How can a small protein grip a surface crowded with carboxylates? Such groups are well hydrated and costly to bury, and on this serine hydrolase family protein they leave only a little nonpolar surface between them. The starting binder has 85 residues and meets the site with its second and third helices.

Target sequence: MKKVFIVHGWEGFPKNHWFPGLKDKLEEKGFRVIIPAMPDPENPIIDVWVDYLKSQVENLNEDCYFIGHSIGCQAIMRYLEREEGKIGGLIFVAGFFNLPNLETEEDKKIAEPWLTTLIDTDKIKEKTNNIVTIFSDNDGDVPLSDSKLFEERLNAKVIVEKEKGHFCEEDGVTELHVVLDELVKMTK

Starting binder: VDEEEKERVLRLMEDFIEAAVELGLFNSPRVFATLKAFSDLSKKYGLAEEFKKLRREFLRAYRAYAASSSGSSSSSRSSSSRRSF

This is the structural model for those sequences.
């Protein structure tokens, strides 16, 4: 049975945004979907999130797929760079290497390790050729220019959605069919 | 910026968030659209820090609501606050 792990973002939770609708549709197609409630979501810490994700993925293999939103994409990449073996594929929604628009000193301090600690993207490419990244043309947090970094560093397929903001409920995004479509394509 | 108008805008944001949380309006597209509008308004009035705190309070309540709806009886509330990415 194919497993899909959905990792939410900063201040997020399993029933956030478009995650419940996607979970339901994937389960109808025979996937097992796990959406971990990541620890202390208001204060994400790299090692804490990576260790927790590892605890939720018991047998990493080619039947495992990962979908991230925002900092959840970072958590997935940092988890995978520490693991051995192949996986089925990756979908990164509003992923980033840069966050140029942080407004408060508290947020800058929390985000700083996520922005300055290297990710070994070569190790991630070794795990799968099925990497899709989805950006919005008007995301206020994540720069569209980072899509080029995902293409260059991960050989990711880049999809740009129009007017989806940061893919949040505040942006009116409560369904995200492109993720379902791309995941189904990956599984053939 | 008129300081009296700035204070009235802040009070409007506070009252709205308090009511939305008290009434449990976590499934309302209109509430979320209003939060987006408040984010823009907060920049106009120099209230970005104050609004971020209010938005965190809403999100904390929303997370607690979502956890209760799954049938969990465990407390997951936290007084710390951060921004969504």
């Amino acid at each position: 049975m194919k497993k899909v792990f959905i990792v939410h973002g900063w201040e997020g939770f399993p029933k956030n945004h478009w995650f419940p609708g996607l979970k339901d549709k994937l389960e109808e197609k025979g996937f097992r979907v796990i959406i971990p409630a990541m620890p202390d979501p208001e204060n994400p810490i790299i090692d804490v999130w990576v260790d927790y994700l590892k605890s939720q993925v018991e047998n990493l293999n080619e039947d495992c797929y990962f979908i991230g939103h925002s900092i959840g994409c970072q958590a997935i990449m940092r988890y995978l760079e520490r693991e051995e073996g192949k996986i089925g594929g990756l979908i990164f929604v509003a992923g980033f290497f840069n966050l140029p628009n942080l407004e408060t000193e508290e947020d800058k301090k929390i985000a700083e390790p996520w922005l300055t600690t290297l990710i070994d993207t070569d190790k991630i490419k070794e795990k799968t050729n099925n990497i899709v990244t989805i950006f919005s043309d008007n995301d206020g947090d994540v720069p569209l220019s980072d899509s080029k970094l995902f293409e260059e560093r991960l050989n990711a397929k880049v999809i740009v959605e129009k007017e989806k903001g940061h893919f949040c409920e505040e942006d009116g995004v409560t369904e995200l069919h492109v993720v379902l479509d791309e995941l189904v394509k990956m599984t053939k | 910026v008129d300081e009296e108008e700035k204070e009235r805008v802040l009070r409007l944001m506070e009252d709205f968030i308090e009511a939305a949380v008290e009434l449990g309006l976590f499934n309302s597209p209109r509430v979320f659209a209003t939060l987006k509008a408040f984010s823009d308004l907060s920049k106009k009035y120099g209230l970005a820090e104050e609004f971020k705190k209010l938005r965190r309070e809403f999100l904390r309540a929303y997370r607690a609501y979502a956890a209760s709806s799954s049938g969990s009886s465990s407390s997951s509330r936290s007084s710390s606050s951060r921004r969504s990415f």

All structures and binding effects here are model predictions, and experiments might show otherwise. Each candidate edits the incumbent, the best binder so far, and is compared with it.

## Candidate 1

Q: How does L59H/S81N rate as a change to the binder?

A: Harmful to predicted binding, so the starting design stays. Binder Leu59 packs against target Glu11, whereas histidine hydrogen-bonds to target Glu170. Binder Arg56 gains a salt bridge to target Asp107, and loop position 81 has no steady contact either way. The new polar contacts may not repay the lost packing.

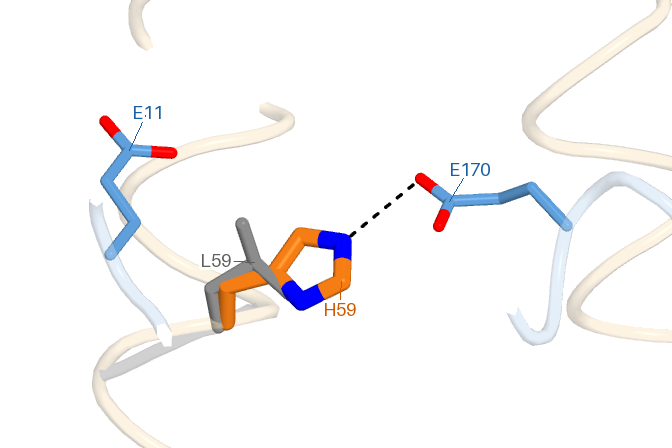
L59H near target Glu11 and Glu170, with the old side chain gray, the new one orange and target residues blue. Here and below, any dashes link polar atoms that lie close in one sampled model; the text follows the consensus of the predictions, so the two can differ.

## Candidate 2

Q: Is predicted binding lower or higher after R60D/S81P?

A: Much lower. Binder Arg60, on helix 3, packs against target Glu42 and forms a salt bridge with it. Aspartate puts a negative charge beside that carboxylate, probably turning attraction into repulsion. Position 81 stays clear of the target.

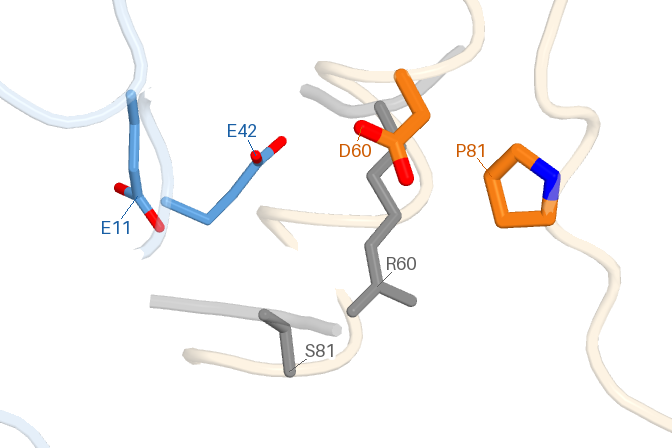
R60D/S81P, with target Glu11 and Glu42.

## Candidate 3

Q: Is F32N/Y62A a poorer binder than the incumbent?

A: Yes, far poorer in the prediction. Binder Phe32 lies against target Glu169 and Glu170, while binder Tyr62 packs on target Phe13 and Glu169 and hydrogen-bonds to the latter. With both rings gone, no reliable pose emerges, and the edits cannot be judged separately.

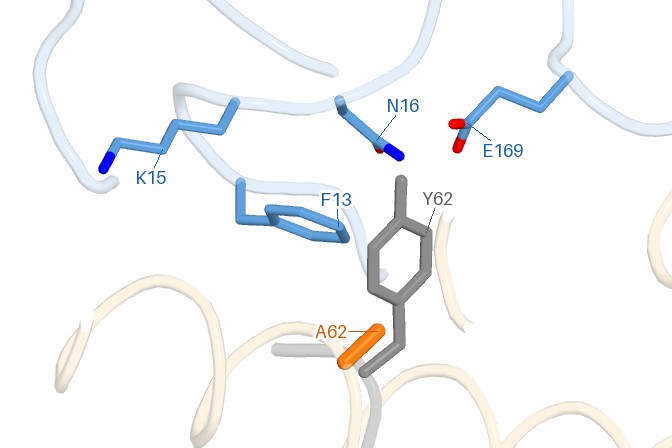
Y62A, with target Phe13, Lys15, Asn16 and Glu169.

## Candidate 4

Q: Does A48I/R56N disrupt association with the target?

A: Yes, modelled association weakens. On helix 3, isoleucine at 48 turns a glancing contact with target Glu103 into packing. However, Asn56 gives up arginine's salt bridge to target Glu106 and only grazes target Glu11 and Glu42. The pose shifts, and the lost charge plausibly outweighs the added packing.

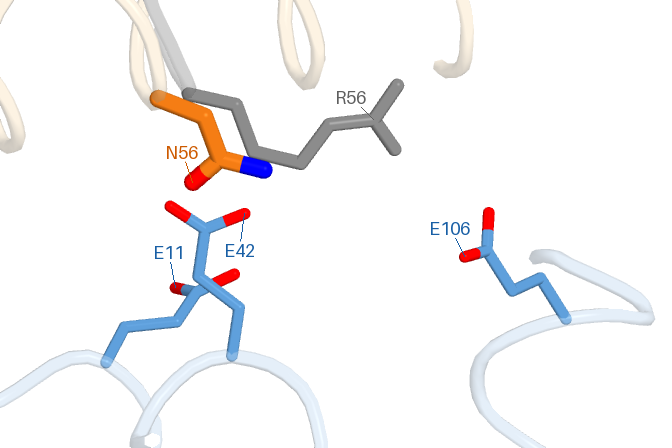
R56N, with target Glu11, Glu42 and Glu106.

## Candidate 5

Q: What is the likely effect of K43R/F51W?

A: A predicted gain, making this the incumbent. Arg43, on helix 2, keeps lysine's packing and salt bridge with target Glu103, and neither ring at 51 steadily touches the target. Binder Leu35 newly packs on target Glu170. Arginine's broader charged group or tryptophan's bulk might seat the helices better, but the contacts do not settle the cause.

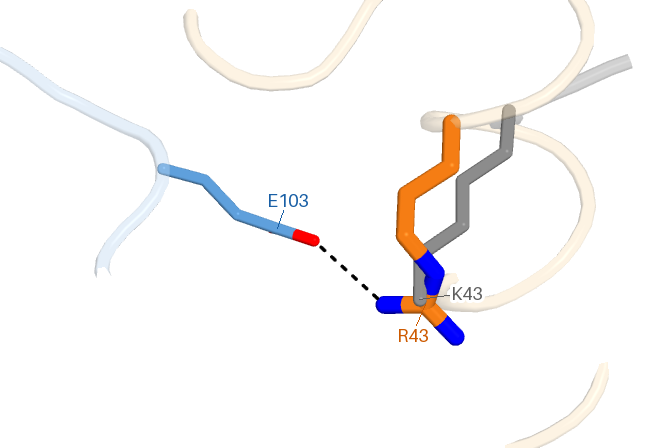
K43R, with target Glu103.

## Candidate 6

Q: How does F32H/S39R rate?

A: Beneficial to predicted binding, so both edits join the incumbent. His32 stops packing on target Glu170 but still rests on Glu169 and adds a hydrogen bond to it. Further along helix 2, Ser39 only brushes target Glu170, whereas arginine reaches target Glu103 and Asp141 and forms salt bridges. Both edits offer partners to carboxylates, and either could drive the gain.

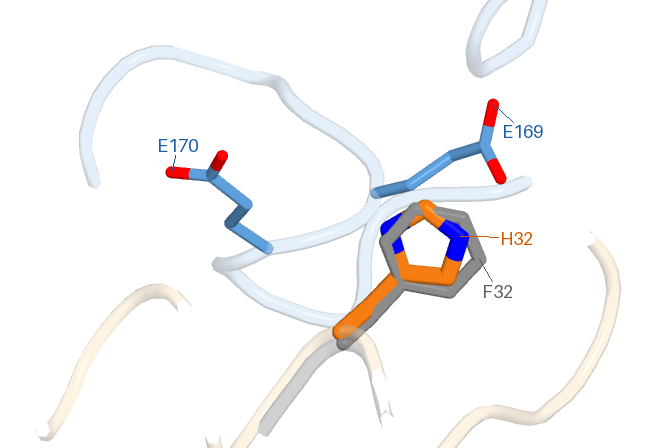
F32H, with target Glu169 and Glu170.

## Candidate 7

Q: Is predicted binding lower or higher after L35F/S73P?

A: Lower. Phenylalanine at 35 packs on target Glu170 just as leucine does, so its bulk adds no new partner. In the binder's loop, proline loses Ser73's contact with target Pro20. Either that loss or a poorer fit at 35 could be responsible.

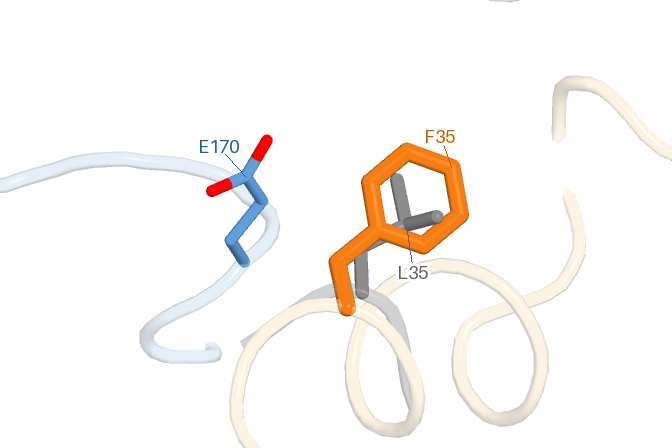
L35F, with target Glu170.

## Candidate 8

Q: Is M13L/R55H a poorer binder than the incumbent?

A: Yes, it is predicted to be much poorer. Binder Arg55 bridges target Glu11 and Glu170; histidine, shorter and mostly neutral, only hydrogen-bonds to Glu170. Binder Leu35 loses its packing and Arg39 its bridge to target Glu103, although Arg56 gains one to target Asp107. Binder position 13, on helix 1, has no steady target contact, so suspicion falls on R55H.

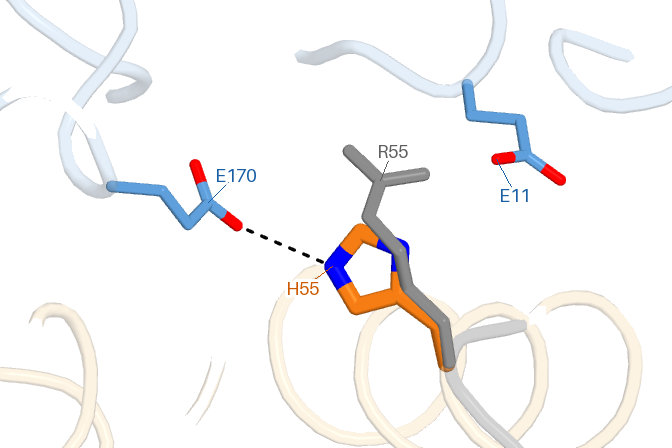
R55H, with target Glu11 and Glu170.

## Candidate 9

Q: Does A19K/Y62A disrupt association?

A: Yes, severely in the model. Ala62 still touches target Phe13 but loses tyrosine's packing and hydrogen bond with target Glu169, and binder His32 loses its own bond to that glutamate. Position 19, on helix 1, stays off the interface. Together with candidate 3, this suggests that tyrosine's ring and hydroxyl anchor this end of the site.

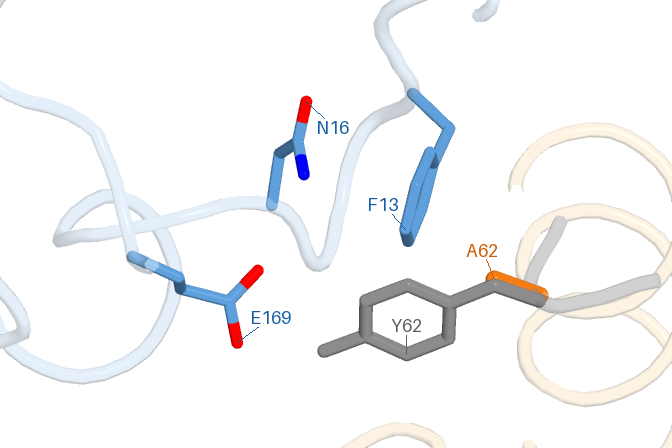
Y62A, with target Phe13, Asn16 and Glu169.

## Candidate 10

Q: What is the likely effect of R39N/R55L?

A: A large predicted loss. Both arginines' salt bridges vanish. Asn39 instead hydrogen-bonds to target Asp171 and the Glu170 backbone, while Leu55 merely packs on Glu170. The pose shifts, creating some packing elsewhere but breaking binder Lys36's bridge to target Asp171. Neutral contacts appear to be poor substitutes for these charge pairs.

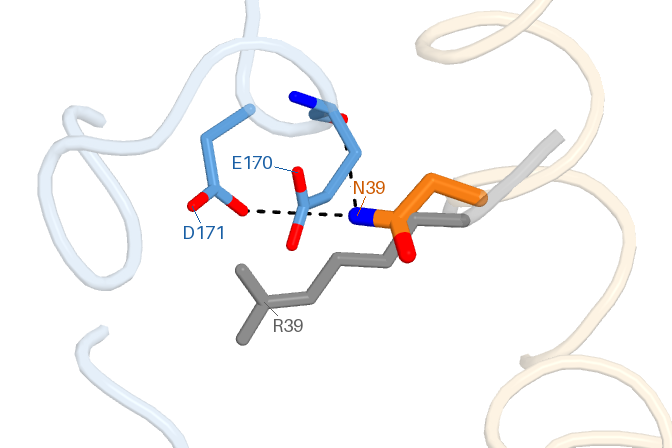
R39N, with target Glu170 and Asp171 and the old binder laid onto the new pose.

## Candidate 11

Q: How does L35F/R56K rate?

A: Harmful to predicted binding. In the incumbent, Arg56 forms salt bridges with target Glu11 and Glu106 and packs on Glu42. Lysine keeps the Glu106 and Glu42 contacts but drops Glu11, perhaps because its compact charged tip spans less. Phe35 again packs on target Glu170, while binder Lys36 stops doing so, leaving both edits suspect.

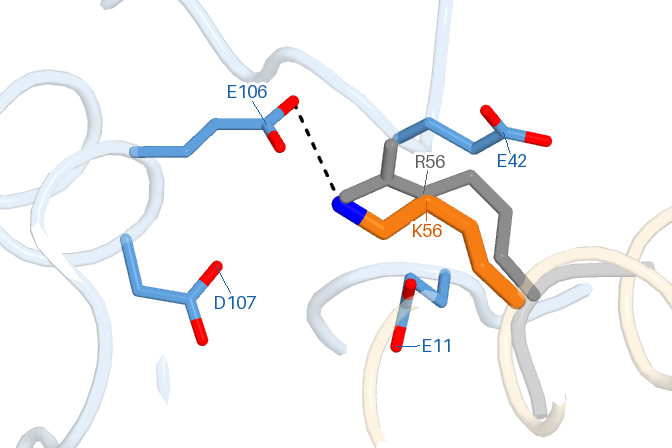
R56K, with target Glu11, Glu42, Glu106 and Asp107.

## Candidate 12

Q: Is predicted binding lower or higher after S74A/S81A?

A: Neither; it is essentially the same, and the incumbent stays. Binder Ser74 only skims target Asp24, and Ser81 has no steady partner. Neither alanine holds a contact, so these loop hydroxyls seem to contribute little.

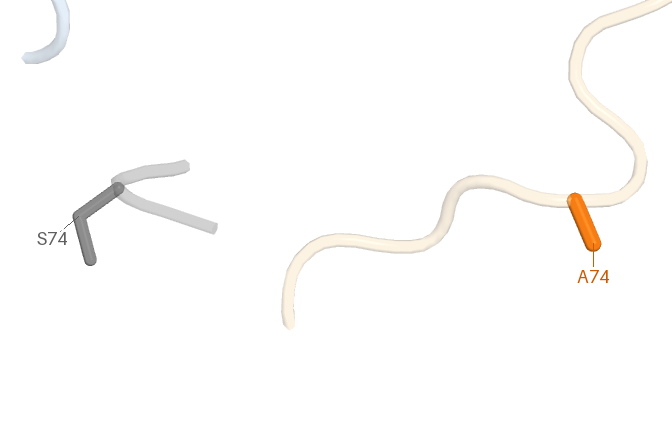
S74A, with the old binder laid onto the new pose and no target residue close enough to draw.

## Candidate 13

Q: Is A33L/K52E a poorer binder than the incumbent?

A: Yes, by a wide predicted margin. Binder Lys52, on helix 3, forms salt bridges with target Glu11 and Asp107 and packs on Thr104 and Asp107. Glutamate faces those acids with like charge, a likely source of repulsion. Binder His32, Arg39 and Arg55 also lose polar contacts, though Arg56 picks up target Asp107. Like alanine, Leu33 only grazes the target.

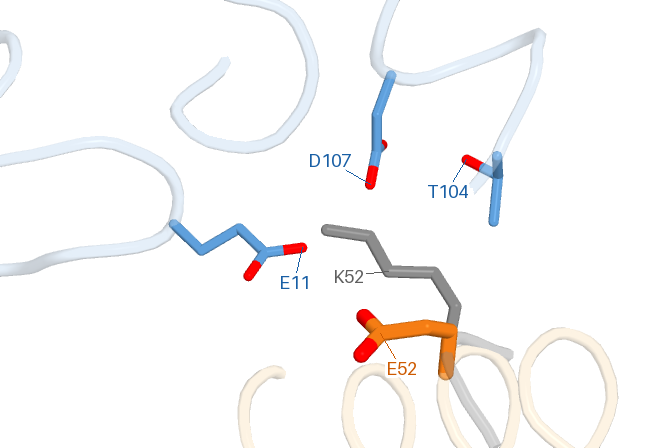
K52E, with target Glu11, Thr104 and Asp107.

## Candidate 14

Q: Does K52E/S72Q disrupt association?

A: Yes, modelled association is much weaker. Binder Glu52 again sits near target Asp107, which again pairs with binder Arg56. Binder Arg39 loses its bridge to target Glu103, and Arg55 its bridge to target Glu170. Loop position 72 makes no steady contact. A similar result with a different companion edit strongly implicates the charge reversal.

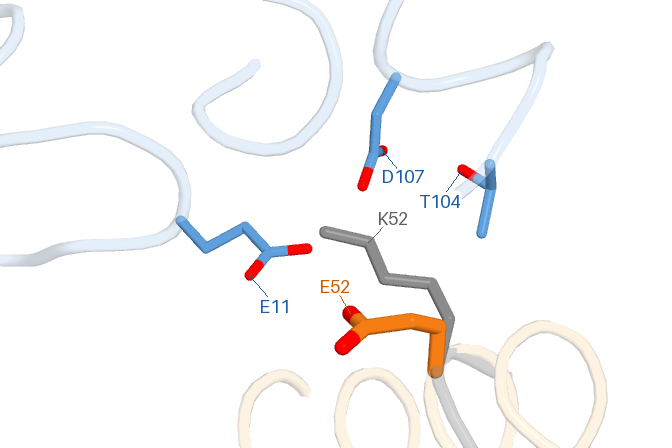
K52E, with target Glu11, Thr104 and Asp107.

## Candidate 15

Q: What is the likely effect of E49K/R63E?

A: A large loss in predicted binding. Binder Arg63 hydrogen-bonds to the target's Glu11 backbone, packs on Phe13, Pro41 and Glu42, and forms a salt bridge with Glu42. Glutamate retains only the Phe13 packing. Binder Glu49 packs on target Thr104 and hydrogen-bonds to the Glu105 backbone, whereas lysine scarcely reaches Thr104. The pose shifts, and both edits may contribute: a positive charge need not help everywhere on an acidic surface.

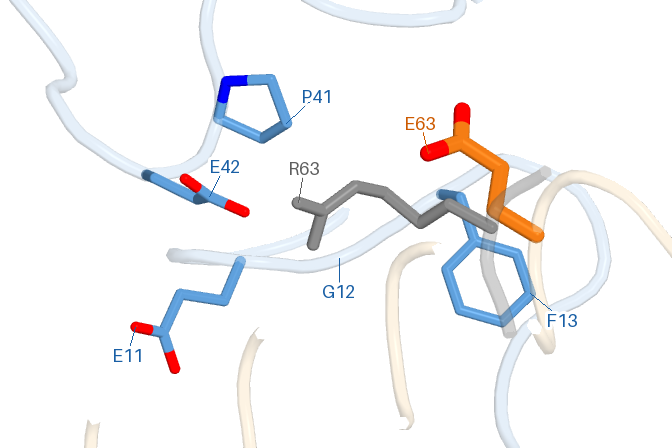
R63E, with target Glu11, Gly12, Phe13, Pro41 and Glu42.

## Candidate 16

Q: How does R39Y/R43K rate?

A: Harmful to predicted binding. Tyr39 forfeits arginine's salt bridges to target Glu103 and Asp141 and hardly touches Glu103. Lys43 still packs on that glutamate but now forms no salt bridge. Helix 2 thus loses its charge pairing with this patch, which probably explains the decline.

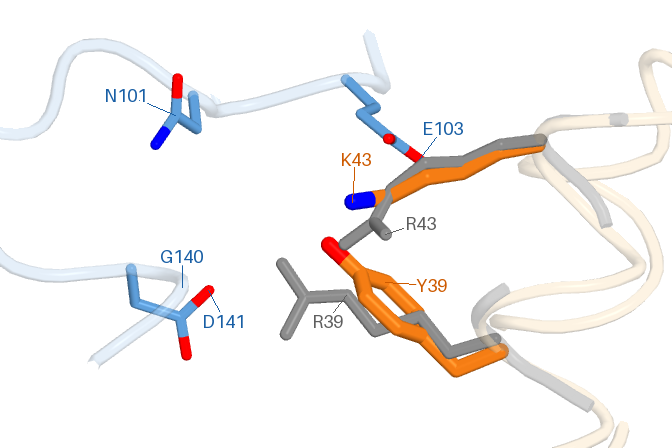
R39Y/R43K, with target Asn101, Glu103, Gly140 and Asp141.

## Candidate 17

Q: Is predicted binding lower or higher after R63L/S73I?

A: Far lower. The model cannot place the binder with confidence, so the new contacts are unknown. Leucine can supply neither Arg63's salt bridge to target Glu42 nor its hydrogen bond to the Glu11 backbone. That seems the likelier cause, although replacing binder Ser73, which rests on target Pro20, may also matter.

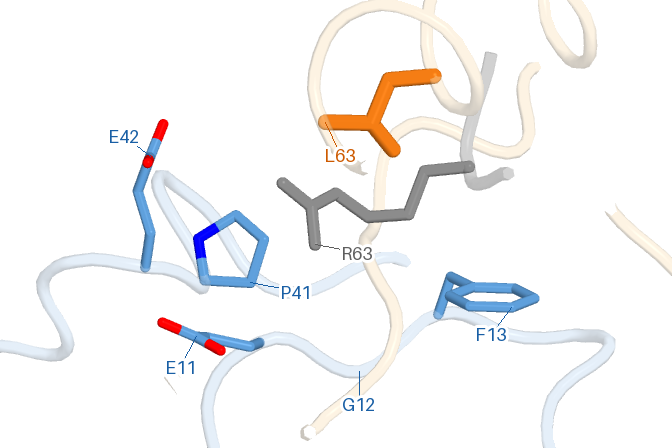
R63L, with target Glu11, Gly12, Phe13, Pro41 and Glu42.

## Candidate 18

Q: Is R56K/R60N a poorer binder than the incumbent?

A: Yes, much poorer in the model. Asn60 reduces arginine's packing and salt bridge with target Glu42 to a hydrogen bond. Lys56 pairs with Glu42, abandoning target Glu11 and Glu106. The pose shifts, and binder Arg63 stops packing on Glu42. As in candidate 2, removing the positive charge at 60 appears costly.

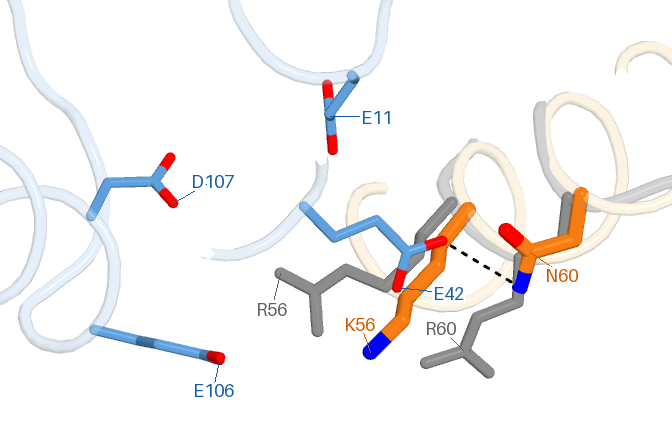
R56K/R60N, with target Glu11, Glu42, Glu106 and Asp107.

## What the target wants

The best design is candidate 6, carrying F32H/S39R/K43R/F51W. Its interface is modelled with confidence, and it is predicted to bind far better than the start.

Final binder: VDEEEKERVLRLMEDFIEAAVELGLFNSPRVHATLKAFRDLSRKYGLAEEWKKLRREFLRAYRAYAASSSGSSSSSRSSSSRRSF

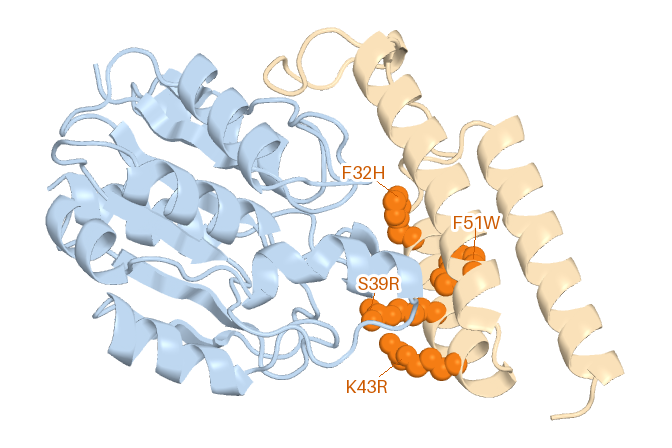
The final complex, with the target pale blue, the binder pale orange and side chains that differ from the start as orange spheres.

The predictions favor long, positive side chains that reach the target's carboxylates, often several at once. On binder helix 3, Lys52 and arginines 55, 56, 60 and 63 engage target Glu11, Glu42, Glu106, Asp107 and Glu170. On helix 2, Lys36, Arg39 and Arg43 serve target Asp171, Asp141 and Glu103.

They also favor rings that both pack and hydrogen-bond at target Glu169: binder His32 and Tyr62, the latter also covering target Phe13. Leucine appears to suit the packing positions 35 and 59, and binder Glu49 is worth keeping for its backbone hydrogen bond. Trp51 is retained, though its own contribution is unresolved.

Because the edits come in pairs, these preferences are inferences, firmest where a pattern recurs. The predictions argue against acids at binder positions 52, 60 and 63, against neutral replacements for the bridging arginines, and against trimming Tyr62 to alanine. Loop serines 74 and 81 appear to tolerate alanine, with nothing gained.